# Design review: a minibinder against a MarR family regulator

The starting design is an 82-residue, three-helix minibinder that lies against a MarR family transcriptional regulator from Eubacteriales. All structures and binding effects here are computed, and nothing has been measured.

Starting design: SDDDDDNVDSEAIRFMFLVAAAPDEDEGSPNGKKYYEYRRILRELRRLKREMADDGDDGDLKEEYEELLKQLRALRREFRQR

Target: MLKAAEFFVGGQQLVRLNEKVIGEVSKDHGINATEMGILLFLSGNPSLDTAKDIVENRMMTKSSVSRAVDSLVRQGYIRTREDAFDRRITHLVLEEKADPVIELGMQAQEEAFFFLSRGISEKELENFCRIHTLIQENAREAMKSCGNKNERS

Modelled complex:
Amino acid sequence: MLKAAEFFVGGQQLVRLNEKVIGEVSKDHGINATEMGILLFLSGNPSLDTAKDIVENRMMTKSSVSRAVDSLVRQGYIRTREDAFDRRITHLVLEEKADPVIELGMQAQEEAFFFLSRGISEKELENFCRIHTLIQENAREAMKSCGNKNERS
Amino acid sequence: SDDDDDNVDSEAIRFMFLVAAAPDEDEGSPNGKKYYEYRRILRELRRLKREMADDGDDGDLKEEYEELLKQLRALRREFRQR
Repeated sequence: MLKAAEFFVGGQQLVRLNEKVIGEVSKDHGINATEMGILLFLSGNPSLDTAKDIVENRMMTKSSVSRAVDSLVRQGYIRTREDAFDRRITHLVLEEKADPVIELGMQAQEEAFFFLSRGISEKELENFCRIHTLIQENAREAMKSCGNKNERS
Repeated sequence: SDDDDDNVDSEAIRFMFLVAAAPDEDEGSPNGKKYYEYRRILRELRRLKREMADDGDDGDLKEEYEELLKQLRALRREFRQR
């Protein structure tokens, strides 16, 4: 019934909806949807606070993360701090200026997901979240298998 | 390494869907109350991290930060197990 192409197009639609929703908030604050996404990522993941963490967890290129971080630093939304034990590691710290922007972005995502969940029971949503997590784990594993390793058989 | 950090987007989706499914958006519903607590913990973690960056790392701030991280991870695990 559900074809593979339709499944992946559906995933792209959800990503684009999120970008549109947070992008509308971010225009009022002089940032783009990519930069807003980084603020939301850092807020939701206090232990993942380096540019490398963003690259690895948001599937962004190193260059696009670097440009976005530089822009956020210049605008005063984040600052950098050297790791206490390893000077080569740079941590990203959310400034107070980011607080209202983060709250508005989270609220905008919440409203979008409320709309997406209409007509779906709490139990069905819980099951969907479990299934979604399993699919994400399988996708990460499949991406490791596609890492350009040659197989002999 | 730790799977909690690997499941970041998954956790956000689960919290937002659980809030949206709750019939009551205030603190009266179990899922609304947990999502409110999740948001509060994240705000406090931002504040503490900023304070630690401003004032240097002292033992009391670090202990408070690590305790809240434990609470955040426990809350995320609770939602995974439902």

Helix 1 rests on a hydrophobic patch around target F113, L125 and C129. Helix 2 presents arginines to the target's acidic D99, E103 and E110, and joins helix 3 around the loop at target P46. Each candidate modifies the parent, the best design so far. Residues are the binder's unless marked as the target's.

1. D9->N, K49->Q and R73->L remove three charges. D9 grazes the target, K49 bonds to target D49 and the P46 backbone, and R73 hydrogen-bonds to target S47. Predicted affinity falls. The pose shifts and, of these contacts, only the backbone bond survives, so the lost polar links are a plausible cause.

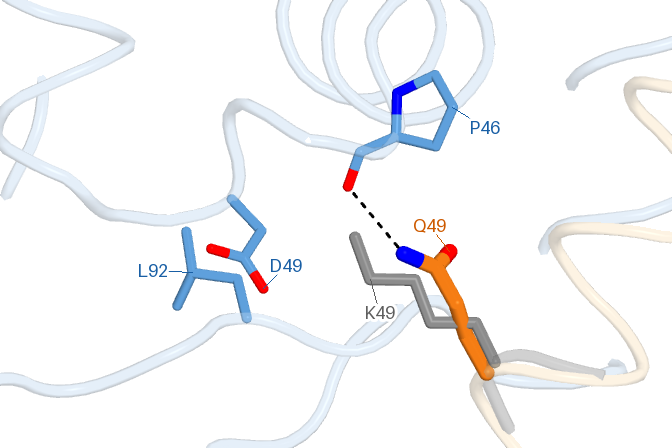
K49->Q near target P46 and D49, with the old side chain gray, the new one orange and target residues blue. In every panel, a dashed line is a polar contact in that particular model; the text follows the consensus of the predictions, so the two can differ.

2. A20->E and Y35->F replace an alanine skimming target F113, F114 and S117 and a tyrosine against target E110. Predicted affinity is about level, and the parent stays. In a shifted pose, F35 also reaches both target phenylalanines, perhaps offsetting packing lost by M16, F17 and R43.

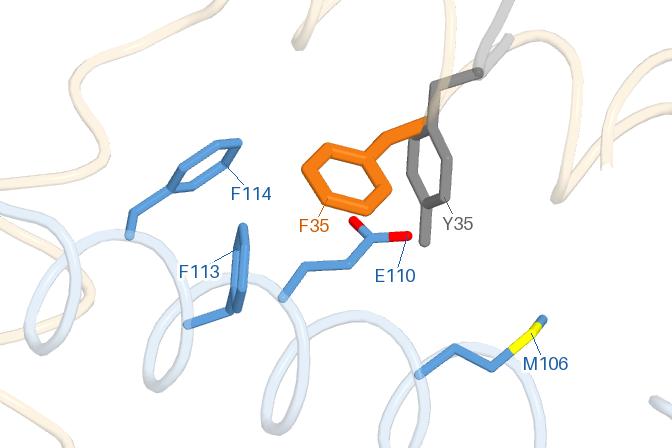
Y35->F beside target E110, F113 and F114.

3. A53->L enlarges a residue resting on target V93, while R80->T changes one with no lasting contact. The candidate is predicted to bind much as before and is set aside. L53 adds target R81, but R50 loses its backbone bond to target R79, possibly an even trade.

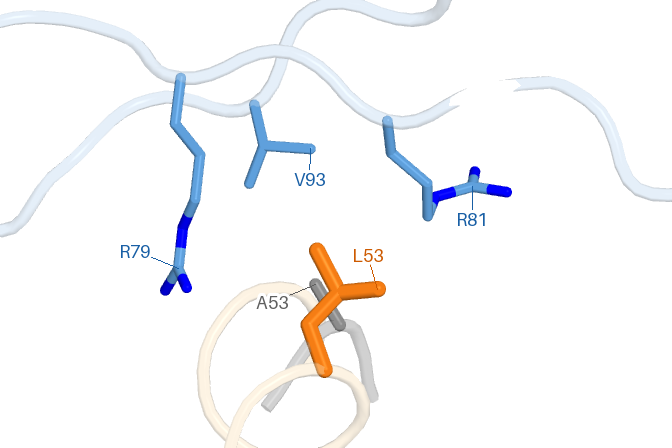
A53->L among target R79, R81 and V93.

4. A22->R lengthens an unengaged side chain, and L69->M alters one lying on target P46. Predicted affinity rises, making this the parent. R22 lies along target F113 and F114 and bonds to the backbone of target S117 and I120, while M69 keeps the leucine's contact. The pose shifts, bringing F15 onto target F113. Arginine's long stem and hydrogen-bonding tip seem to suit this site, though neither substitution is tested alone.

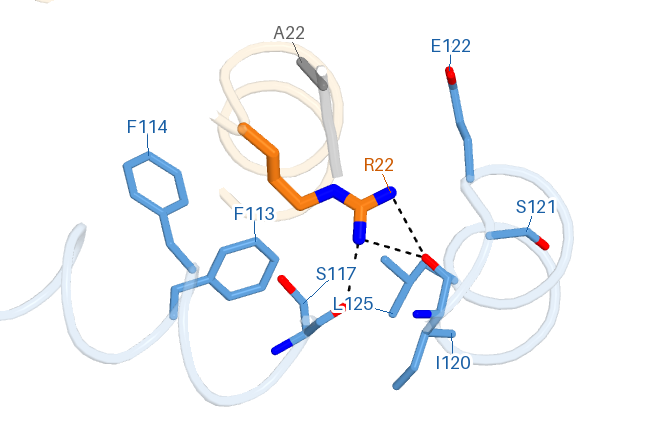
A22->R with target F113, F114, S117 and I120.

5. A21->S and R43->N affect a marginal contact with target F114 and a salt bridge to target E103. Predicted affinity hardly moves, so neither is kept. S21 is unengaged and F15 loses some packing, but N43 hydrogen-bonds to target E103, which may stand in for the charge pair.

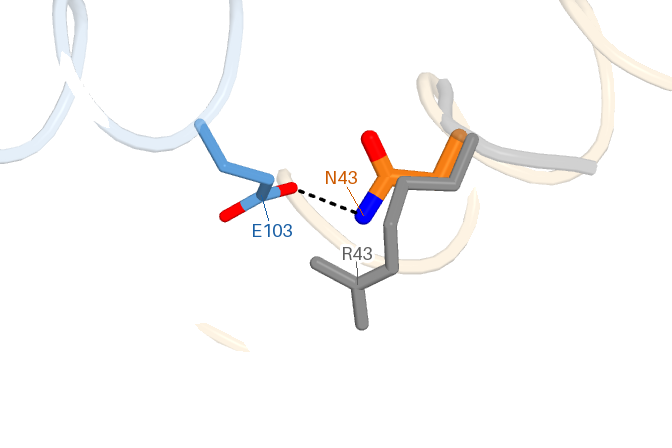
R43->N facing target E103.

6. R50->F and D54->W put aromatics on helix 2. R50 pairs with target D99 and hydrogen-bonds to target R79 and L94, while D54 pairs with target R79. By the model, this candidate is far less likely to bind. It cannot be placed reliably, so its contacts are unknown. Bulky rings probably fit poorly in this polar network.

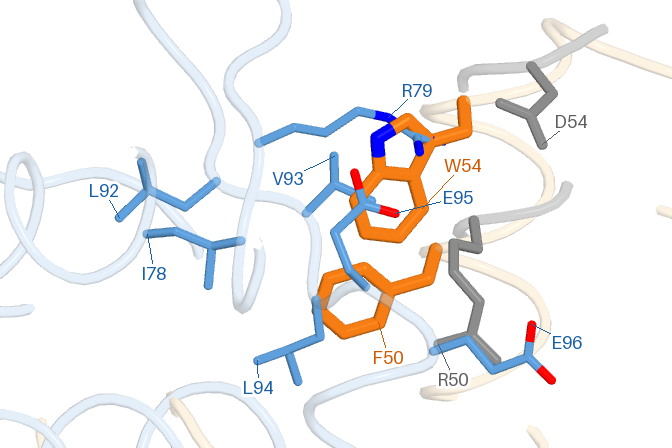
R50->F and D54->W laid onto the parent's pose, near target R79, L94 and E96.

7. L42->M, R46->A and Y65->W come together. L42 contacts target G44 and P46, and Y65 brushes that loop. R46 bonds to target S43, D99 and E103 while lying against target L94 and I102. The modelled interface deteriorates. A46 retains almost nothing, and positions 42, 69 and 72 lose their packing against target P46. Either loss could contribute.

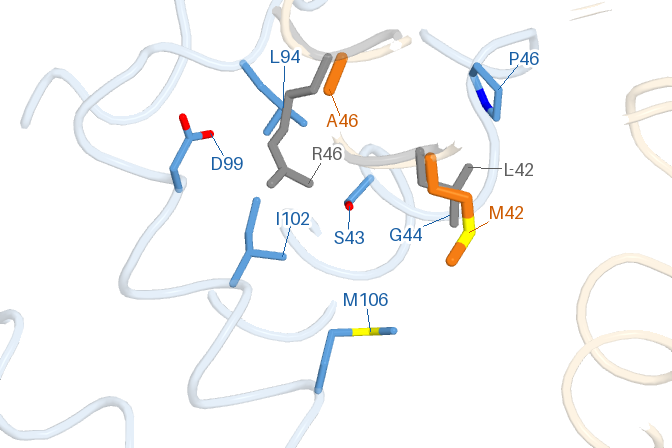
R46->A and L42->M near target S43, G44, P46, L94 and D99.

8. S10->D, M16->V and L18->A alter helix 1. S10 bonds to target N45, M16 meets target E126 and C129, and L18 covers target E110, F113 and F114. Predicted binding is similar, and the parent stands. V16 keeps both partners and A18 largely withdraws. New contacts from D10 to target G44 and N31 to target E122 may compensate.

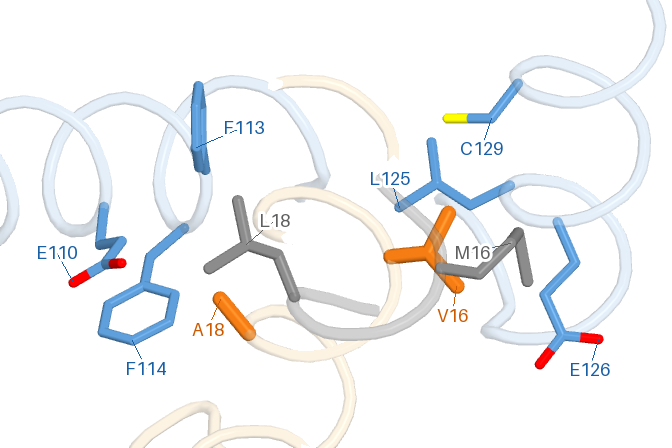
M16->V and L18->A with target E110, F114, E126 and C129.

9. F15->Y, R50->E and Y65->L change a ring nestled among target F113, L125, F128 and C129, the arginine paired with target D99, and a peripheral tyrosine. Predicted affinity falls steeply, and no dependable pose emerges. Glutamate beside target E95, E96 and D99 would plausibly be repelled. Candidate 6 also implicates R50, though neither isolates it.

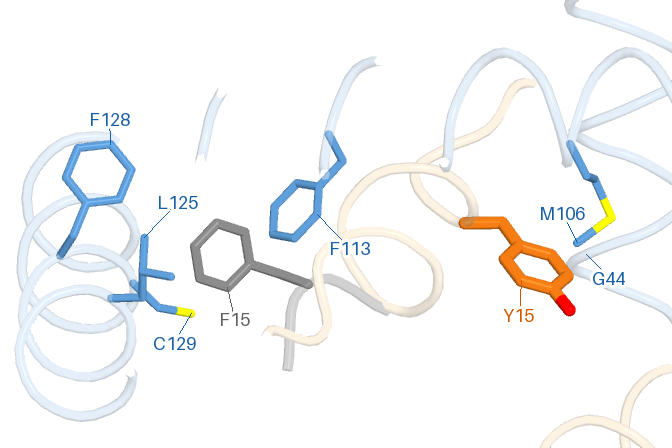
F15->Y laid onto the parent's pose, near target F113, L125, F128 and C129.

10. S10->L, D54->N and L72->T replace partners of target N45, R79 and P46, respectively. The modelled interface is about as good, leaving the parent in place. L10 leans on target N45, N54 hydrogen-bonds to target R79, and T72 loses contact. A neutral polar group apparently can serve at 54.

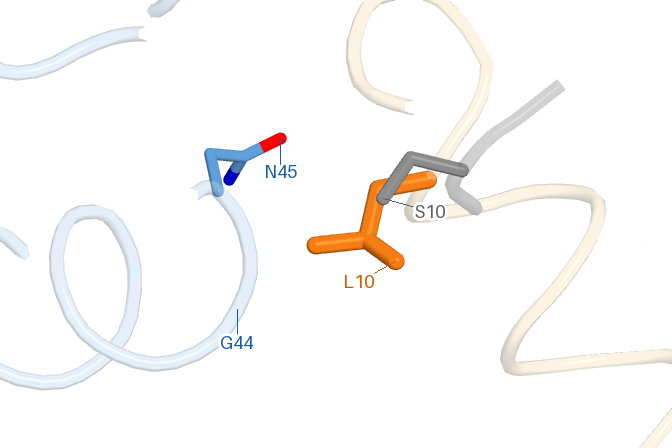
S10->L beside target G44 and N45.

11. D3->K reverses an unengaged charge, while L42->V and M69->S shorten two residues flanking target P46. The candidate is predicted to bind much worse. K3 gains a salt bridge to target D53, but V42 only skims target S43 and G44, and S69 loses contact. Stripping nonpolar cover from the proline is the likely cost.

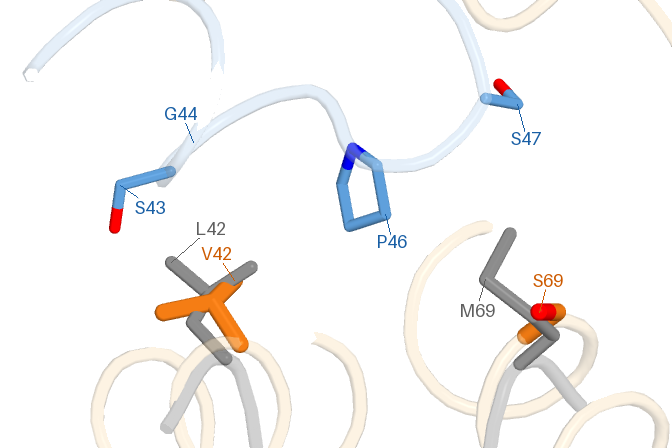
L42->V and M69->S around target G44 and P46.

12. F15->L, L18->A and P23->R rework the hydrophobic patch, where F15 reaches target F113, L125, F128 and C129, and both L18 and P23 touch target F114. The modelled interface improves, and all three carry forward. The pose shifts, seating L15 on target Q109, E110 and F113 and A18 on target E110. R23 bonds to target S117 and I120, while R22 gives up its bond to target S117. The new seating and R23's bonds may both help.

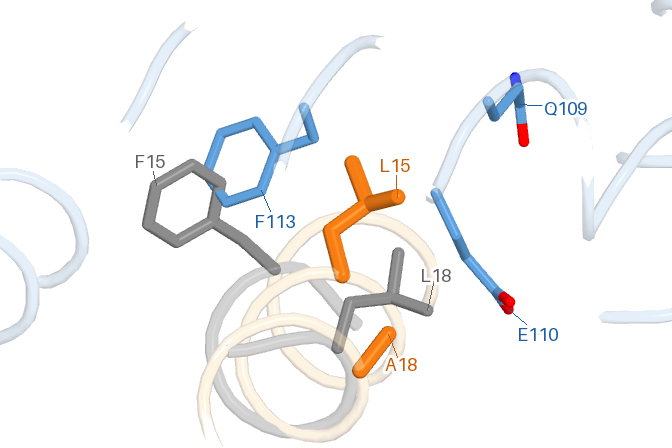
F15->L and L18->A near target Q109, E110 and F113, with the old binder laid onto the new pose.

13. A18->E and Y35->H change two residues that press against target E110, with Y35 also hydrogen-bonding to it. Predicted affinity is lower. H35 keeps only the hydrogen bond, E18 puts a like charge beside that glutamate, and E11 loses its salt bridge to target R58. Repulsion is a reasonable suspect.

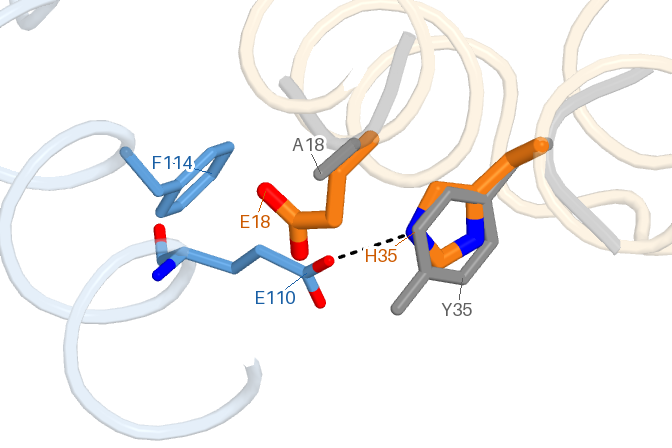
A18->E and Y35->H near target E110 and F114.

14. E11->K and R23->H replace a glutamate bonded to target R58 and Q109 and the arginine bonded to target S117 and I120. The model makes binding less likely. Both new residues manage only glancing contacts, presumably because lysine cannot pair with arginine and histidine lacks the reach.

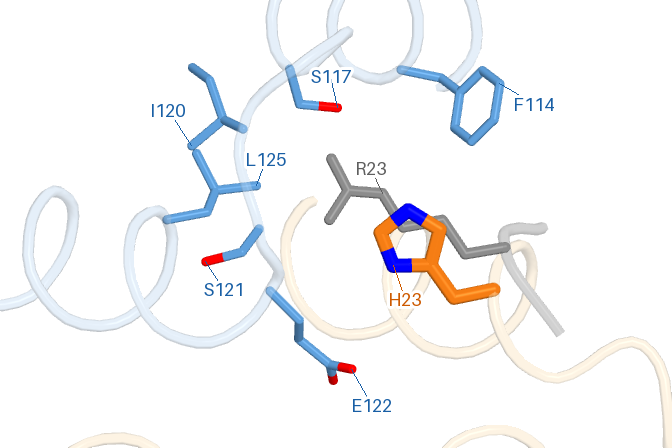
R23->H with target F114, S117, I120 and E122.

15. E11->D shortens the partner of target R58 and Q109, and Y36->Q changes a residue with no regular partner. Predicted affinity holds roughly steady, and the parent is retained. D11 keeps the salt bridge without the bond to target Q109, suggesting that charge matters more than length here.

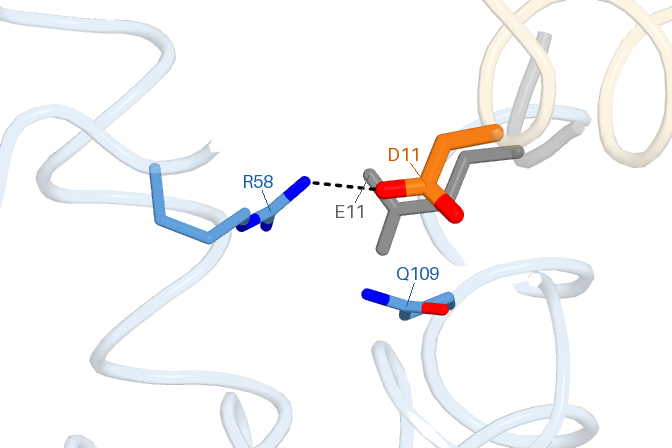
E11->D with target R58 and Q109.

16. N7->F and R22->F replace an unengaged asparagine and an arginine that now pairs with target E111 and lies on target F114. Predicted binding is essentially unchanged, so neither is adopted. F7 meets target L48 and N57, and F22 meets target E110 and F114. Added packing may balance the lost salt bridge.

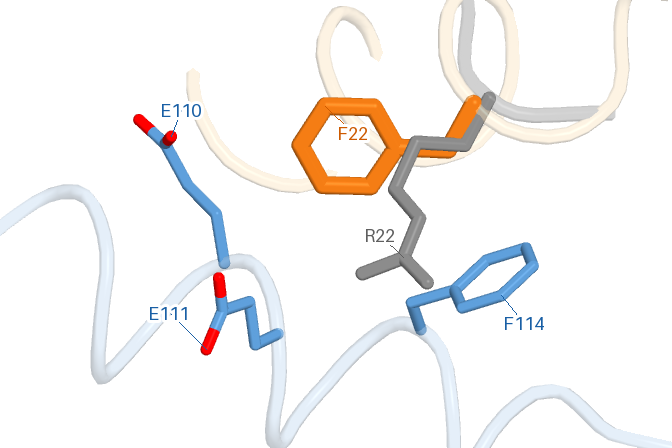
R22->F beside target E110, E111 and F114.

17. G32->A and F79->R change two residues without a stable target contact. This candidate is predicted to bind better and becomes the parent. The binder's new R79 forms salt bridges with target E122 and E126, a likely source of the gain. A32 stays off the interface but could stabilize helix 2.

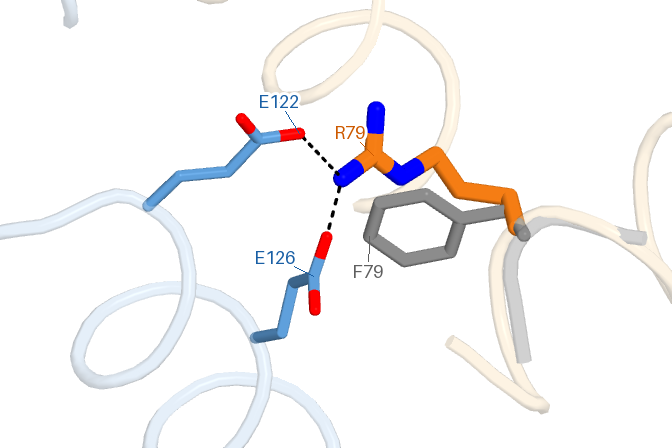
F79->R facing target E122 and E126.

18. N7->H alters an unengaged residue, and L15->M alters the leucine on target Q109, E110 and F113. Predicted affinity is comparable, and the parent remains. H7 touches target L48 and M15 keeps all three partners, so either aliphatic side chain seems to fit at 15.

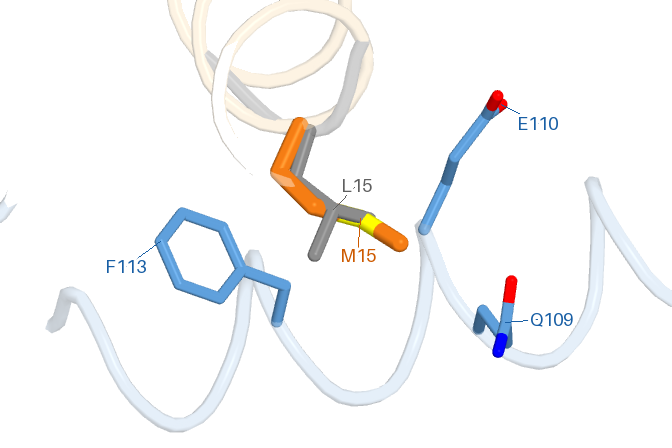
L15->M against target Q109, E110 and F113.

19. R23->E, L42->S and D54->L replace the arginine bonded to target S117 and I120, a leucine now only brushing the target, and the aspartate paired with target R79. Predicted affinity is far lower. Those bonds vanish, S42 makes no lasting contact, and R50 loses its bond to target L94. E23 also sits near target E122, so repulsion probably compounds the losses.

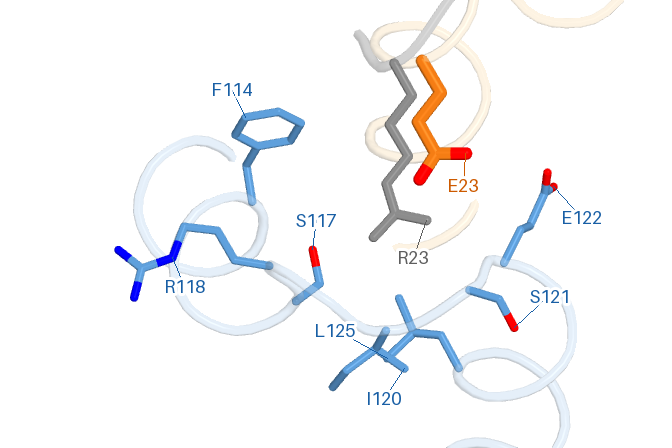
R23->E near target S117, I120 and E122.

The best design is candidate 17, which is predicted to bind far better than the start and has a confidently modelled interface. It carries F15->L, L18->A, A22->R, P23->R, G32->A, L69->M and F79->R.

Final design: SDDDDDNVDSEAIRLMFAVAARRDEDEGSPNAKKYYEYRRILRELRRLKREMADDGDDGDLKEEYEELMKQLRALRRERRQR

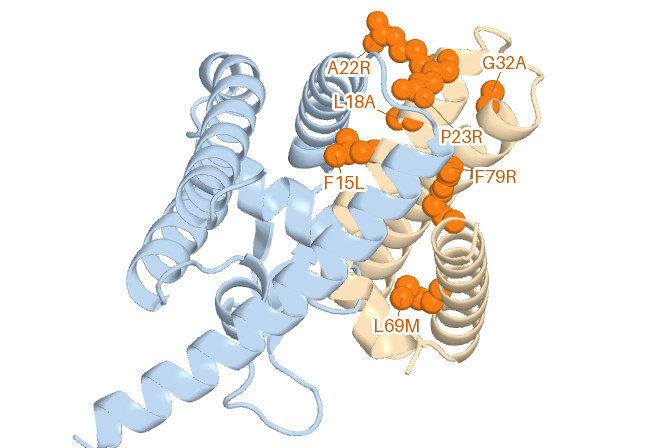
The final complex, with the target pale blue, the binder pale orange and side chains that differ from the start as orange spheres.

The predictions favor positive charge along the target's acidic surface: R39, R46 and R50 toward target D99, E103 and E110, K49 toward target D49, and the binder's R79 and R82 toward target E122 and E126. They also favor arginine at 23 for the backbone of target S117 and I120, an acid at 11 for target R58, and aspartate or asparagine at 54 for target R79.

For packing, they favor aliphatic residues at 15, 16 and 19 around target F113, arginine or phenylalanine at 22 against target F114, and sizeable nonpolar residues at 42 and 69 near target G44 and P46. They disfavor acids at 18 or 23, replacing R46 or R50, and shrinking 42 and 69 together. Because every candidate combines substitutions, these preferences for individual positions remain inferences.